Mutations in a minibinder designed against the ribonuclease VapC

The target is VapC, a bacterial ribonuclease that acts as the toxin in toxin-antitoxin systems. The site is mostly helical and mixes nonpolar side chains with many charged ones. The binder is a 64-residue minibinder with three helices. All structures and binding outcomes here are computed, and none has been tested by experiment.

Target sequence: MRFVLDAWAILALLQKEEPAASRVKELMEGAEEGKADLFISIINLGEVYYRIGKVKGEREAENTLDEIRRLPLNIVPAAEEAVFAAARFKMRYAISYADAFAAATAEDLNAVLVSGDPELKQLEDRIRIEKLRRE

Starting binder sequence: NDYGGPSFPERLEKNEFYNLLRRFMARIRARKGPLTPRESFRYFIRFFDRFDPDLPDSAFDDDD

Predicted starting complex, target first:
């Protein structure tokens, strides 16, 4: 089964925000065992980078990115088709452009979008969403 | 704000798990050198599973 993670999911994992973090960890364990395929758009990974960088500085953002690249997670490039697929989501839904990339990536891969971002609820009739929760 | 991790810069700054995880992984790399993806993931999972907010230093034990 294919899962797309966004920046919300990655940051929840890195901060151990439960129960979301344990669910993301479980998905990654399944991917390491070959039982699942996990993906993140490079755009959403870039969001993780800048959010860390704004708080901890660029060197820490670079170091954390290096660690994320070692997770059992496939990084999806933002090719032209992905850009316009995301743009079409942005045209129809009141979501950020980064969220539009996550949604478009999930649709293209026929994957479940895994996130706790409440804005993504708008998309439930179009893509499969697994909602992550925090306490 | 209850919307999610990306909305909370100040939470990340003071997040004990994140800060200790970063120190742990840096310490492992300093001692063992570059890690393969599988090794890195194993150390991450071990730290994640061992982390106890009441005894955070216990997760630093990389004994062997």
């Amino acid at each position: 089964m294919r899962f797309v993670l966004d920046a919300w999911a990655i940051l929840a994992l890195l901060q151990k925000e439960e129960p979301a973090a344990s669910r993301v960890k479980e998905l990654m364990e399944g991917a390491e065992e070959g039982k699942a395929d996990l993906f993140i758009s490079i755009i959403n990974l870039g969001e993780v980078y800048y959010r860390i960088g704004k708080v901890k500085g660029e060197r820490e953002a670079e170091n954390t990115l290096d660690e994320i690249r070692r997770l059992p997670l496939n990084i999806v490039p933002a090719a032209e088709e992905a850009v316009f697929a995301a743009a079409r989501f942005k045209m129809r839904y009141a979501i950020s452009y980064a969220d539009a990339f996550a949604a478009a990536t999930a649709e293209d891969l026929n994957a479940v979008l895994v996130s706790g971002d409440p804005e993504l609820k708008q998309l439930e009739d179009r893509i499969r969403i697994e909602k992550l929760r925090r306490e | 704000n209850d919307y999610g991790g990306p909305s909370f810069p100040e939470r990340l700054e003071k997040n004990e798990f994140y800060n200790l995880l970063r120190r742990f992984m840096a310490r492992i790399r300093a001692r063992k050198g570059p890690l393969t993806p599988r090794e890195s993931f194993r150390y991450f999972i071990r730290f994640f599973d061992r982390f106890d907010p009441d005894l955070p230093d216990s997760a630093f034990d990389d004994d062997d």

Each round mutates the incumbent, the best design so far, and is compared with it. Mutated positions always belong to the binder.

Round 1. F to L at position 51, in the loop after helix 3, gives a large predicted loss, and the starting design stays. Binder F51 hydrogen bonds to target K16 through its backbone, while the variant has no reliable docked position. Leucine has the same backbone, so that contact does not explain the loss; the ring may help shape the loop.

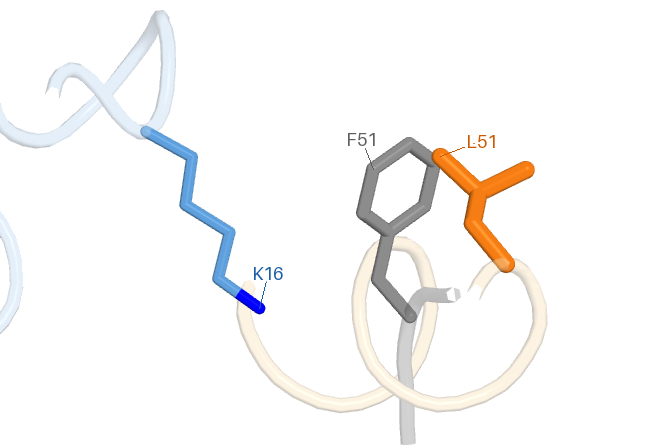
F to L at position 51 near target K16, overlaid on the earlier pose, with the old side chain gray, the new one orange and target residues blue. Dashes in these pictures mark polar contacts in a single prediction; the description keeps to bonds found in a majority of the models.

Round 2. With L to M at position 12 and F to Y at position 41, predicted affinity is far lower, and both are dropped. In helix 1, binder L12 rests against target Q15, I52 and V55; in helix 3, F41 lies against target M28, E29, E32, L71 and P72. The variant cannot be placed with confidence. A more flexible chain or an added hydroxyl could upset these partly nonpolar fits.

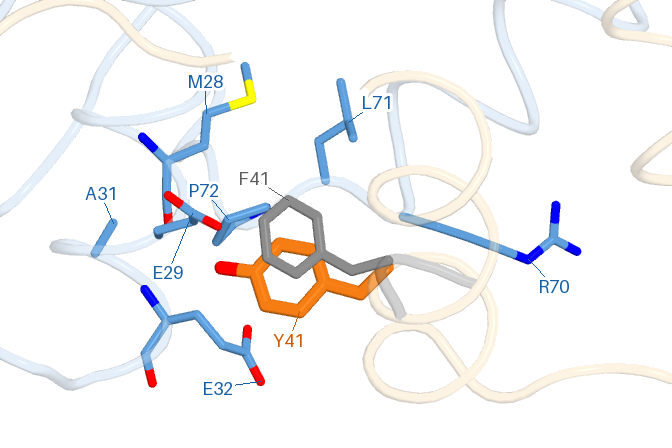
F to Y at position 41, overlaid on the earlier pose, with target M28, E29, E32, L71 and P72.

Round 3. G to P at position 4, in the N-terminal loop, is predicted to be harmless but brings no gain and is not kept. The glycine only grazes target R134, and the proline has no lasting contact, so there is apparently little to disturb.

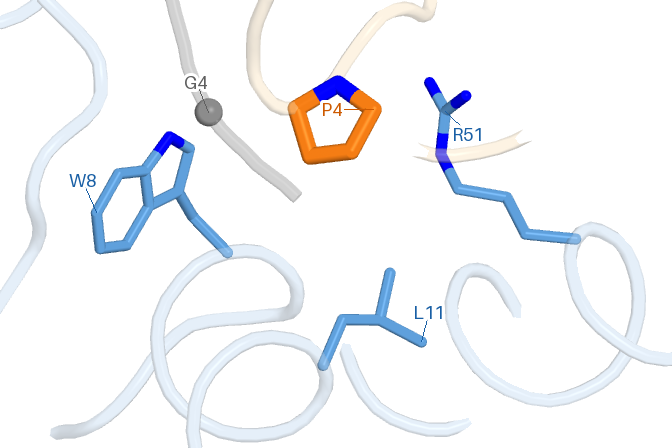
G to P at position 4, with the old binder overlaid on the new pose, near target W8, L11 and R51.

Round 4. R to M at position 22, in helix 2, is computed to be favorable, and the variant becomes the incumbent. The arginine forms a salt bridge with target E60 and hydrogen bonds with target N63 and T64. Methionine instead lies against target N63, T64 and E67. Binder R29 also reaches target R70, while binder P37 loses R70 and S40 loses its hydrogen bond to E67. An uncharged chain may suit this spot because burying arginine carries a cost that its polar bonds do not repay.

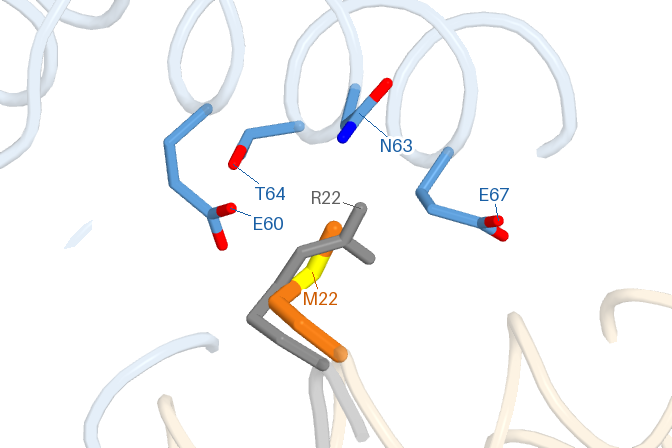
R to M at position 22, with target E60, N63, T64 and E67.

Round 5. L to Q at position 12 with F to I at position 44 scores far below the incumbent and is discarded. Binder L12 contacts target Q15 and I52, and F44, in helix 3, contacts target L13; the variant has no dependable binding pose. Glutamine brings polarity to a nonpolar contact and isoleucine offers less surface than a ring, so either could be responsible.

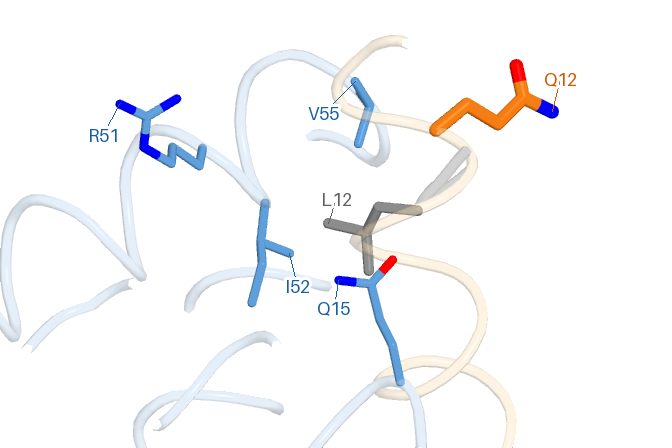
L to Q at position 12, overlaid on the earlier pose, with target Q15, R51, I52 and V55.

Round 6. R to W at position 29 and F to H at position 41 together bring a large predicted loss, leaving the incumbent in place. Binder R29, in helix 2, pairs with target E67, and F41 covers the patch around target M28 and L71. No convincing complex is modelled for the variant. Tryptophan cannot form the salt bridge and histidine is more polar than phenylalanine, but their effects cannot be separated.

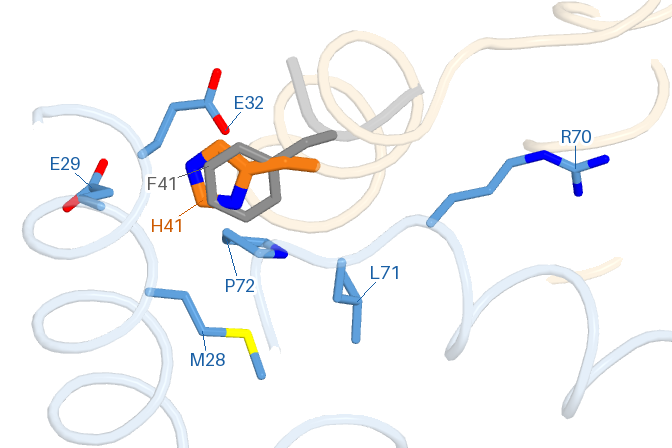
F to H at position 41, overlaid on the earlier pose, with target M28, E29, E32, L71 and P72.

Round 7. For M to F at position 25, in helix 2, predicted affinity is lower, and methionine stays. Both side chains lean on target E67. Binder M22 loses E67 and R29 loses target R70, while P37 and S40 regain their earlier contacts. The ring may interfere with neighboring M22, and it offers no charge to complement the glutamate.

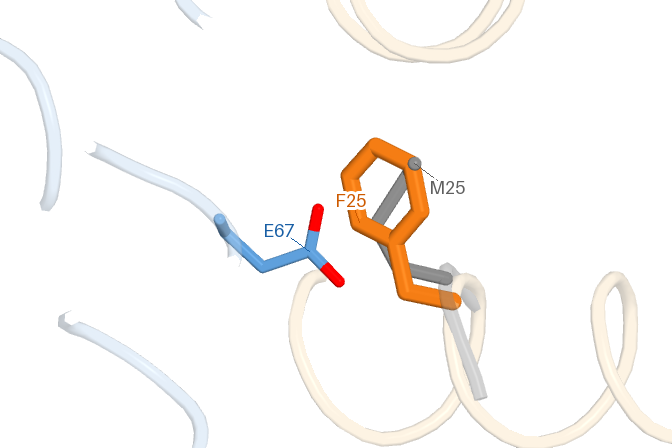
M to F at position 25, beside target E67.

Round 8. F to Y at position 60, in the C-terminal tail, is predicted to be helpful and is carried forward. Neither residue touches the target consistently. The changes appear at the binder's other end: N1 meets target D117, D2 forms a salt bridge with target R134, and Y3 meets target L11, while P6 leaves target W8. The benefit seems indirect, and the contacts do not show how the hydroxyl produces it.

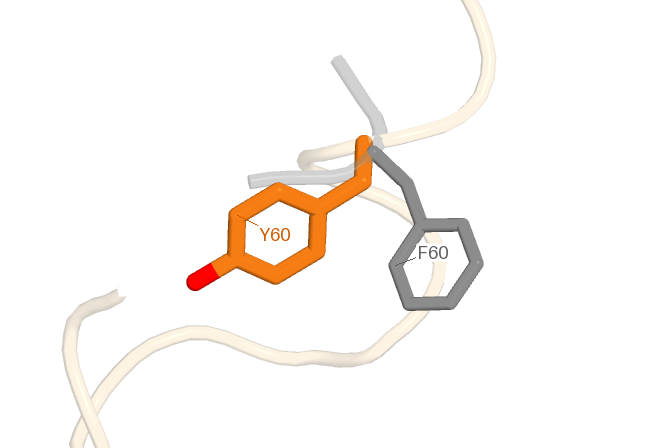
F to Y at position 60, with no target residue close enough to be drawn.

Round 9. M to F at position 25, now on the Y60 background, scores level with the incumbent and is not adopted. The ring again contacts target E67, and binder M22 again loses it. Binder F44 also leaves target L71, and F48 loses its backbone hydrogen bond to target K16. These contacts do not explain why the penalty of round 7 is absent.

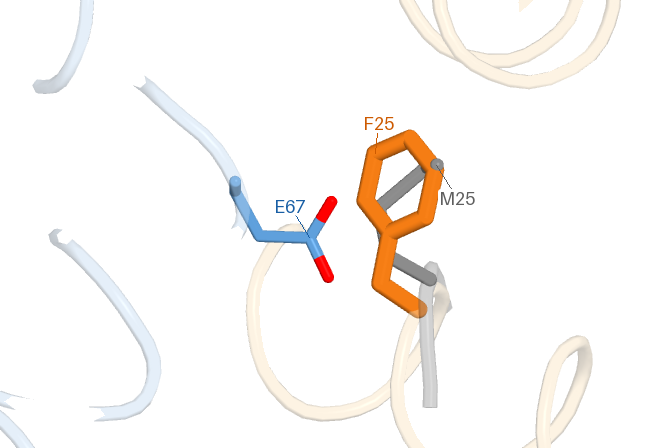
M to F at position 25, beside target E67.

Round 10. Combining E to R at position 13 with M to F at position 25 leaves predicted affinity about the same, and neither is kept. Binder E13, in helix 1, rests on target V55, whereas arginine only brushes target V55 and K56. Position 25 keeps its contact with target E67. Binder F8 gains target L11 as several N-terminal contacts fall away. Read with round 9, this suggests that position 13 tolerates a charge reversal.

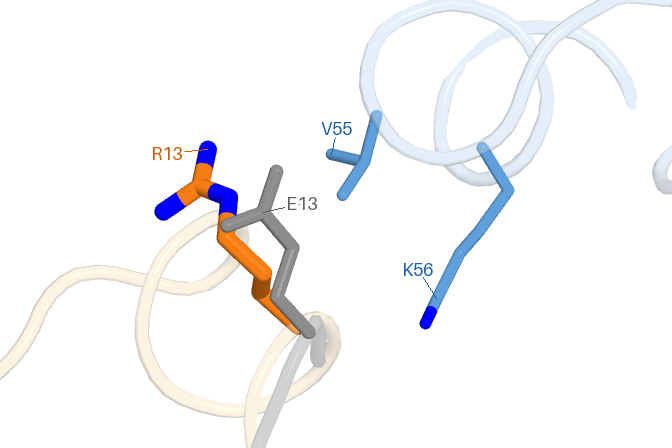
E to R at position 13, with target V55 and K56.

Round 11. F to H at position 48, in helix 3, is computed to be unfavorable and is rejected. The phenylalanine sits among target L13, K16, A21, S22 and K25. Histidine keeps most of these, loses S22, and adds hydrogen bonds to K16 and the backbone of L13. Binder F44 and F51 also gain contacts. The pocket, lined partly by lysine carbon chains, probably values a nonpolar ring above extra hydrogen bonds.

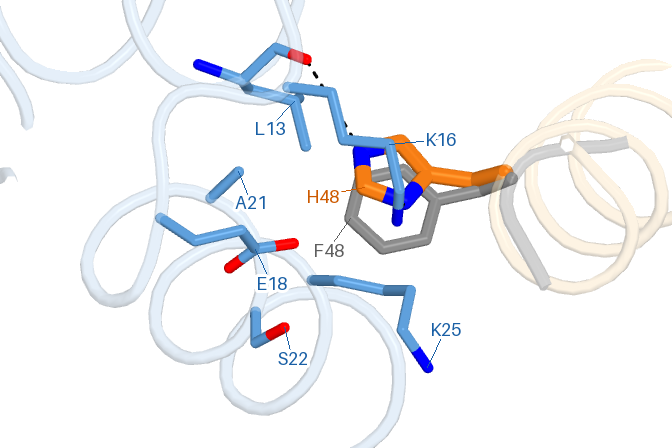
F to H at position 48, with target L13, K16, A21, S22 and K25.

Round 12. M to Y at position 22 makes little predicted difference, so methionine remains. Of the methionine's partners, target N63, T64 and E67, tyrosine keeps only N63. Elsewhere, binder F51 gains target K16 and N1 loses target D117. With both residues doing comparably, the gain over arginine may owe more to removing charge than to a particular shape.

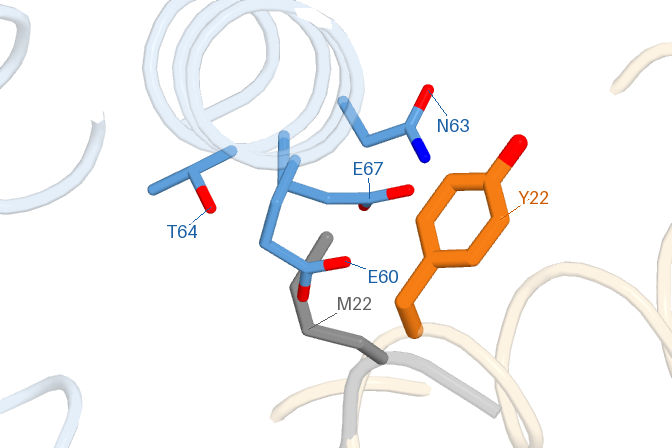
M to Y at position 22, with target E60, N63, T64 and E67.

Round 13. E to I at position 13 is predicted to be harmful, and glutamate is retained. Isoleucine keeps the contact with target V55 and adds a backbone hydrogen bond to target K56, but binder N1 loses target D117 and Y3 loses target E17 and R134. Since arginine is tolerated here, the position may prefer a long, polar chain to a branched, nonpolar one.

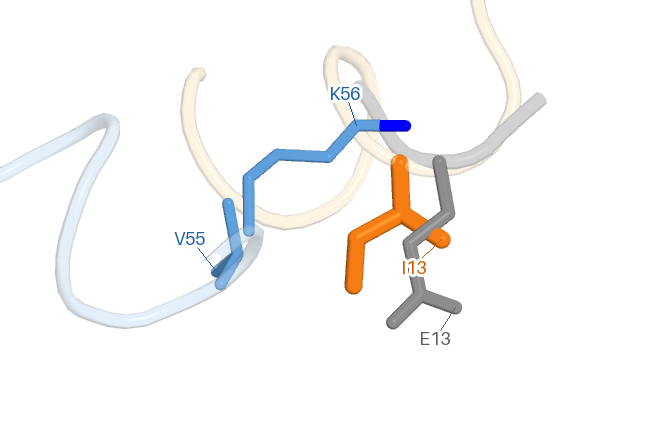
E to I at position 13, with target V55 and K56.

Round 14. F to R at position 8, paired with F to H at position 48, scores far below the incumbent, and both are set aside. Binder F8, in helix 1, lies against target R51 and V55; arginine gives up that packing and sits near the like-charged target R134. H48 behaves as in round 11, but the binder shifts and loses N-terminal contacts. Because H48 alone causes a smaller predicted loss, R8 probably adds a penalty of its own.

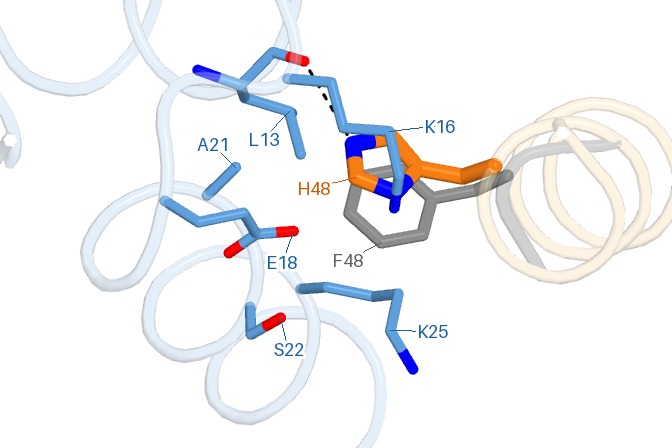
F to H at position 48, with target L13, K16, A21, S22 and K25.

Round 15. With F to E at position 44 and F to L at position 48, the predicted loss is large, and the incumbent stands. Binder F44 covers target L13 and L71, next to the pocket that holds F48. Without these rings, the binder's placement is uncertain. Glutamate is a poor match for leucines, and L48 may underfill the pocket, though neither mutation is isolated.

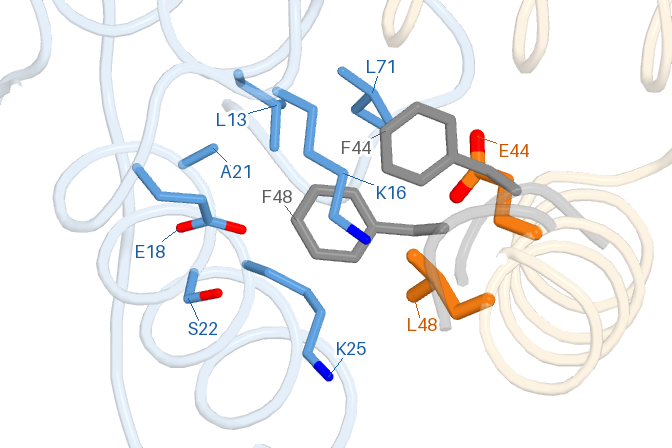
F to E at position 44 and F to L at position 48, overlaid on the earlier pose, with target L13, K16, A21, K25 and L71.

Round 16. L to A at position 20 and M to K at position 25, both in helix 2, yield a predicted gain and enter the incumbent. Position 20 has no stable target contact before or after. Binder K25 keeps the packing on target E67 and adds a salt bridge to it. Binder R29 gives up its own bridge to E67 and its like-charge contact with target R70, and the backbone of binder L35 bonds to R70. Neutralizing E67 with less repulsion is a plausible explanation, but A20 may also contribute.

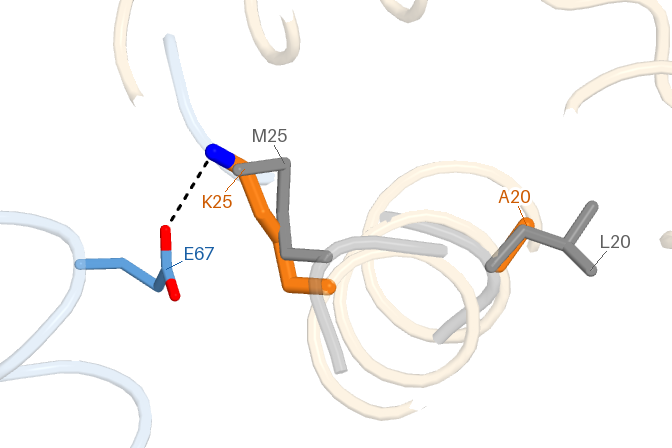
L to A at position 20 and M to K at position 25, with target E67.

Round 17. E to K at position 13 with P to S at position 37 is computed to be neutral and is not carried forward. Lysine still rests on target V55, and serine, in helix 3, still touches target R70. Binder F8 gains target L11, while N1 and Y3 lose some contacts. Position 13 again appears to accept either charge.

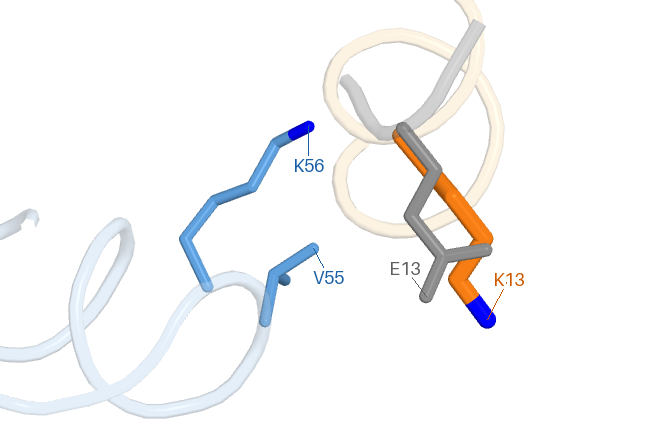
E to K at position 13, with target V55 and K56.

Round 18. After N to S at position 15, in the loop between helices 1 and 2, predicted affinity is lower, so asparagine stays. It lies against target Q15 and hydrogen bonds to that residue's backbone. Serine keeps the contact but not the bond, probably because it is too short. The binder also shifts, losing N-terminal contacts with target W8, D117 and R134.

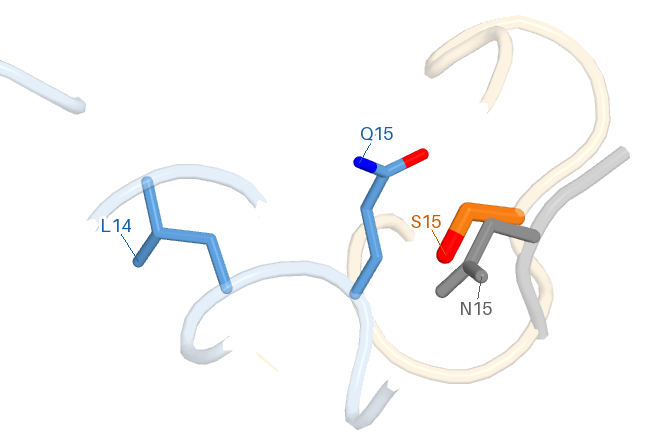
N to S at position 15, with target L14 and Q15.

Round 19. F to D at position 17, in helix 2, is predicted to be very harmful and is discarded. The ring spreads across target L14, Q15 and K16, whereas aspartate makes no sustained contact. The pose moves and the same N-terminal contacts are lost. Despite the nearby lysine, this surface seems to need nonpolar bulk more than a negative charge.

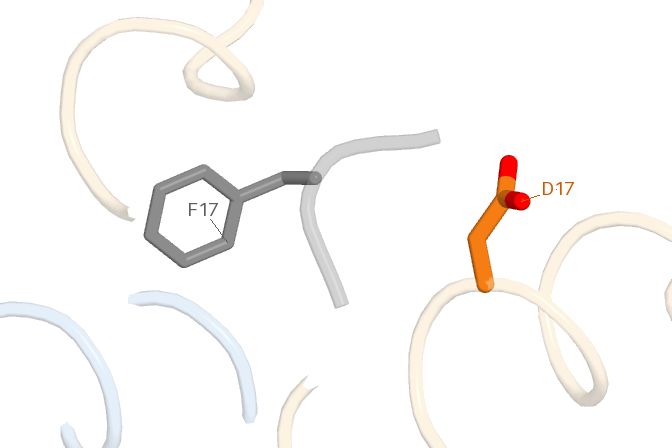
F to D at position 17, with the old binder overlaid on the new pose and no target residue close enough to be drawn.

The best design is that of round 16, which carries A20, M22, K25 and Y60. Its predicted affinity is far higher than that of the starting design, and its interface is modelled with confidence.

Final binder sequence: NDYGGPSFPERLEKNEFYNALMRFKARIRARKGPLTPRESFRYFIRFFDRFDPDLPDSAYDDDD

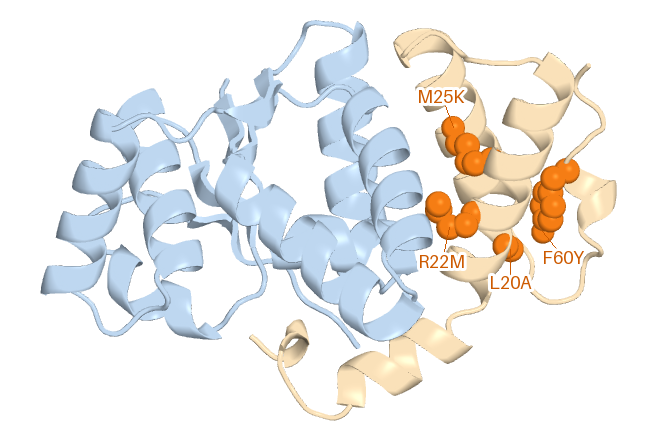
The final complex, with the target pale blue, the binder pale orange and side chains that differ from the start as orange spheres.

The predictions favor a binder that keeps large nonpolar side chains at the heart of the interface. The clearest cases are binder F17 on target L14 to K16 and F48 in the pocket around target L13 and A21. Binder F8 and L12 near target V55, F41 on target M28, L71 and P72, and F44 on target L13 also appear important, although they are only mutated in pairs. Binder N15 supplies a useful hydrogen bond to the backbone of target Q15.

Along the acidic stretch from target E60 to E67, the predictions favor an uncharged methionine or tyrosine at binder position 22 and, in company with A20, a lysine at position 25. Position 13 accepts long chains of either charge. Away from the main contacts, F51 and Y60 are preferred for reasons that remain unclear. The changes to avoid are polar or charged replacements for the contacting phenylalanines, arginine at position 8 near target R134, isoleucine at position 13, serine at position 15 and leucine at position 51.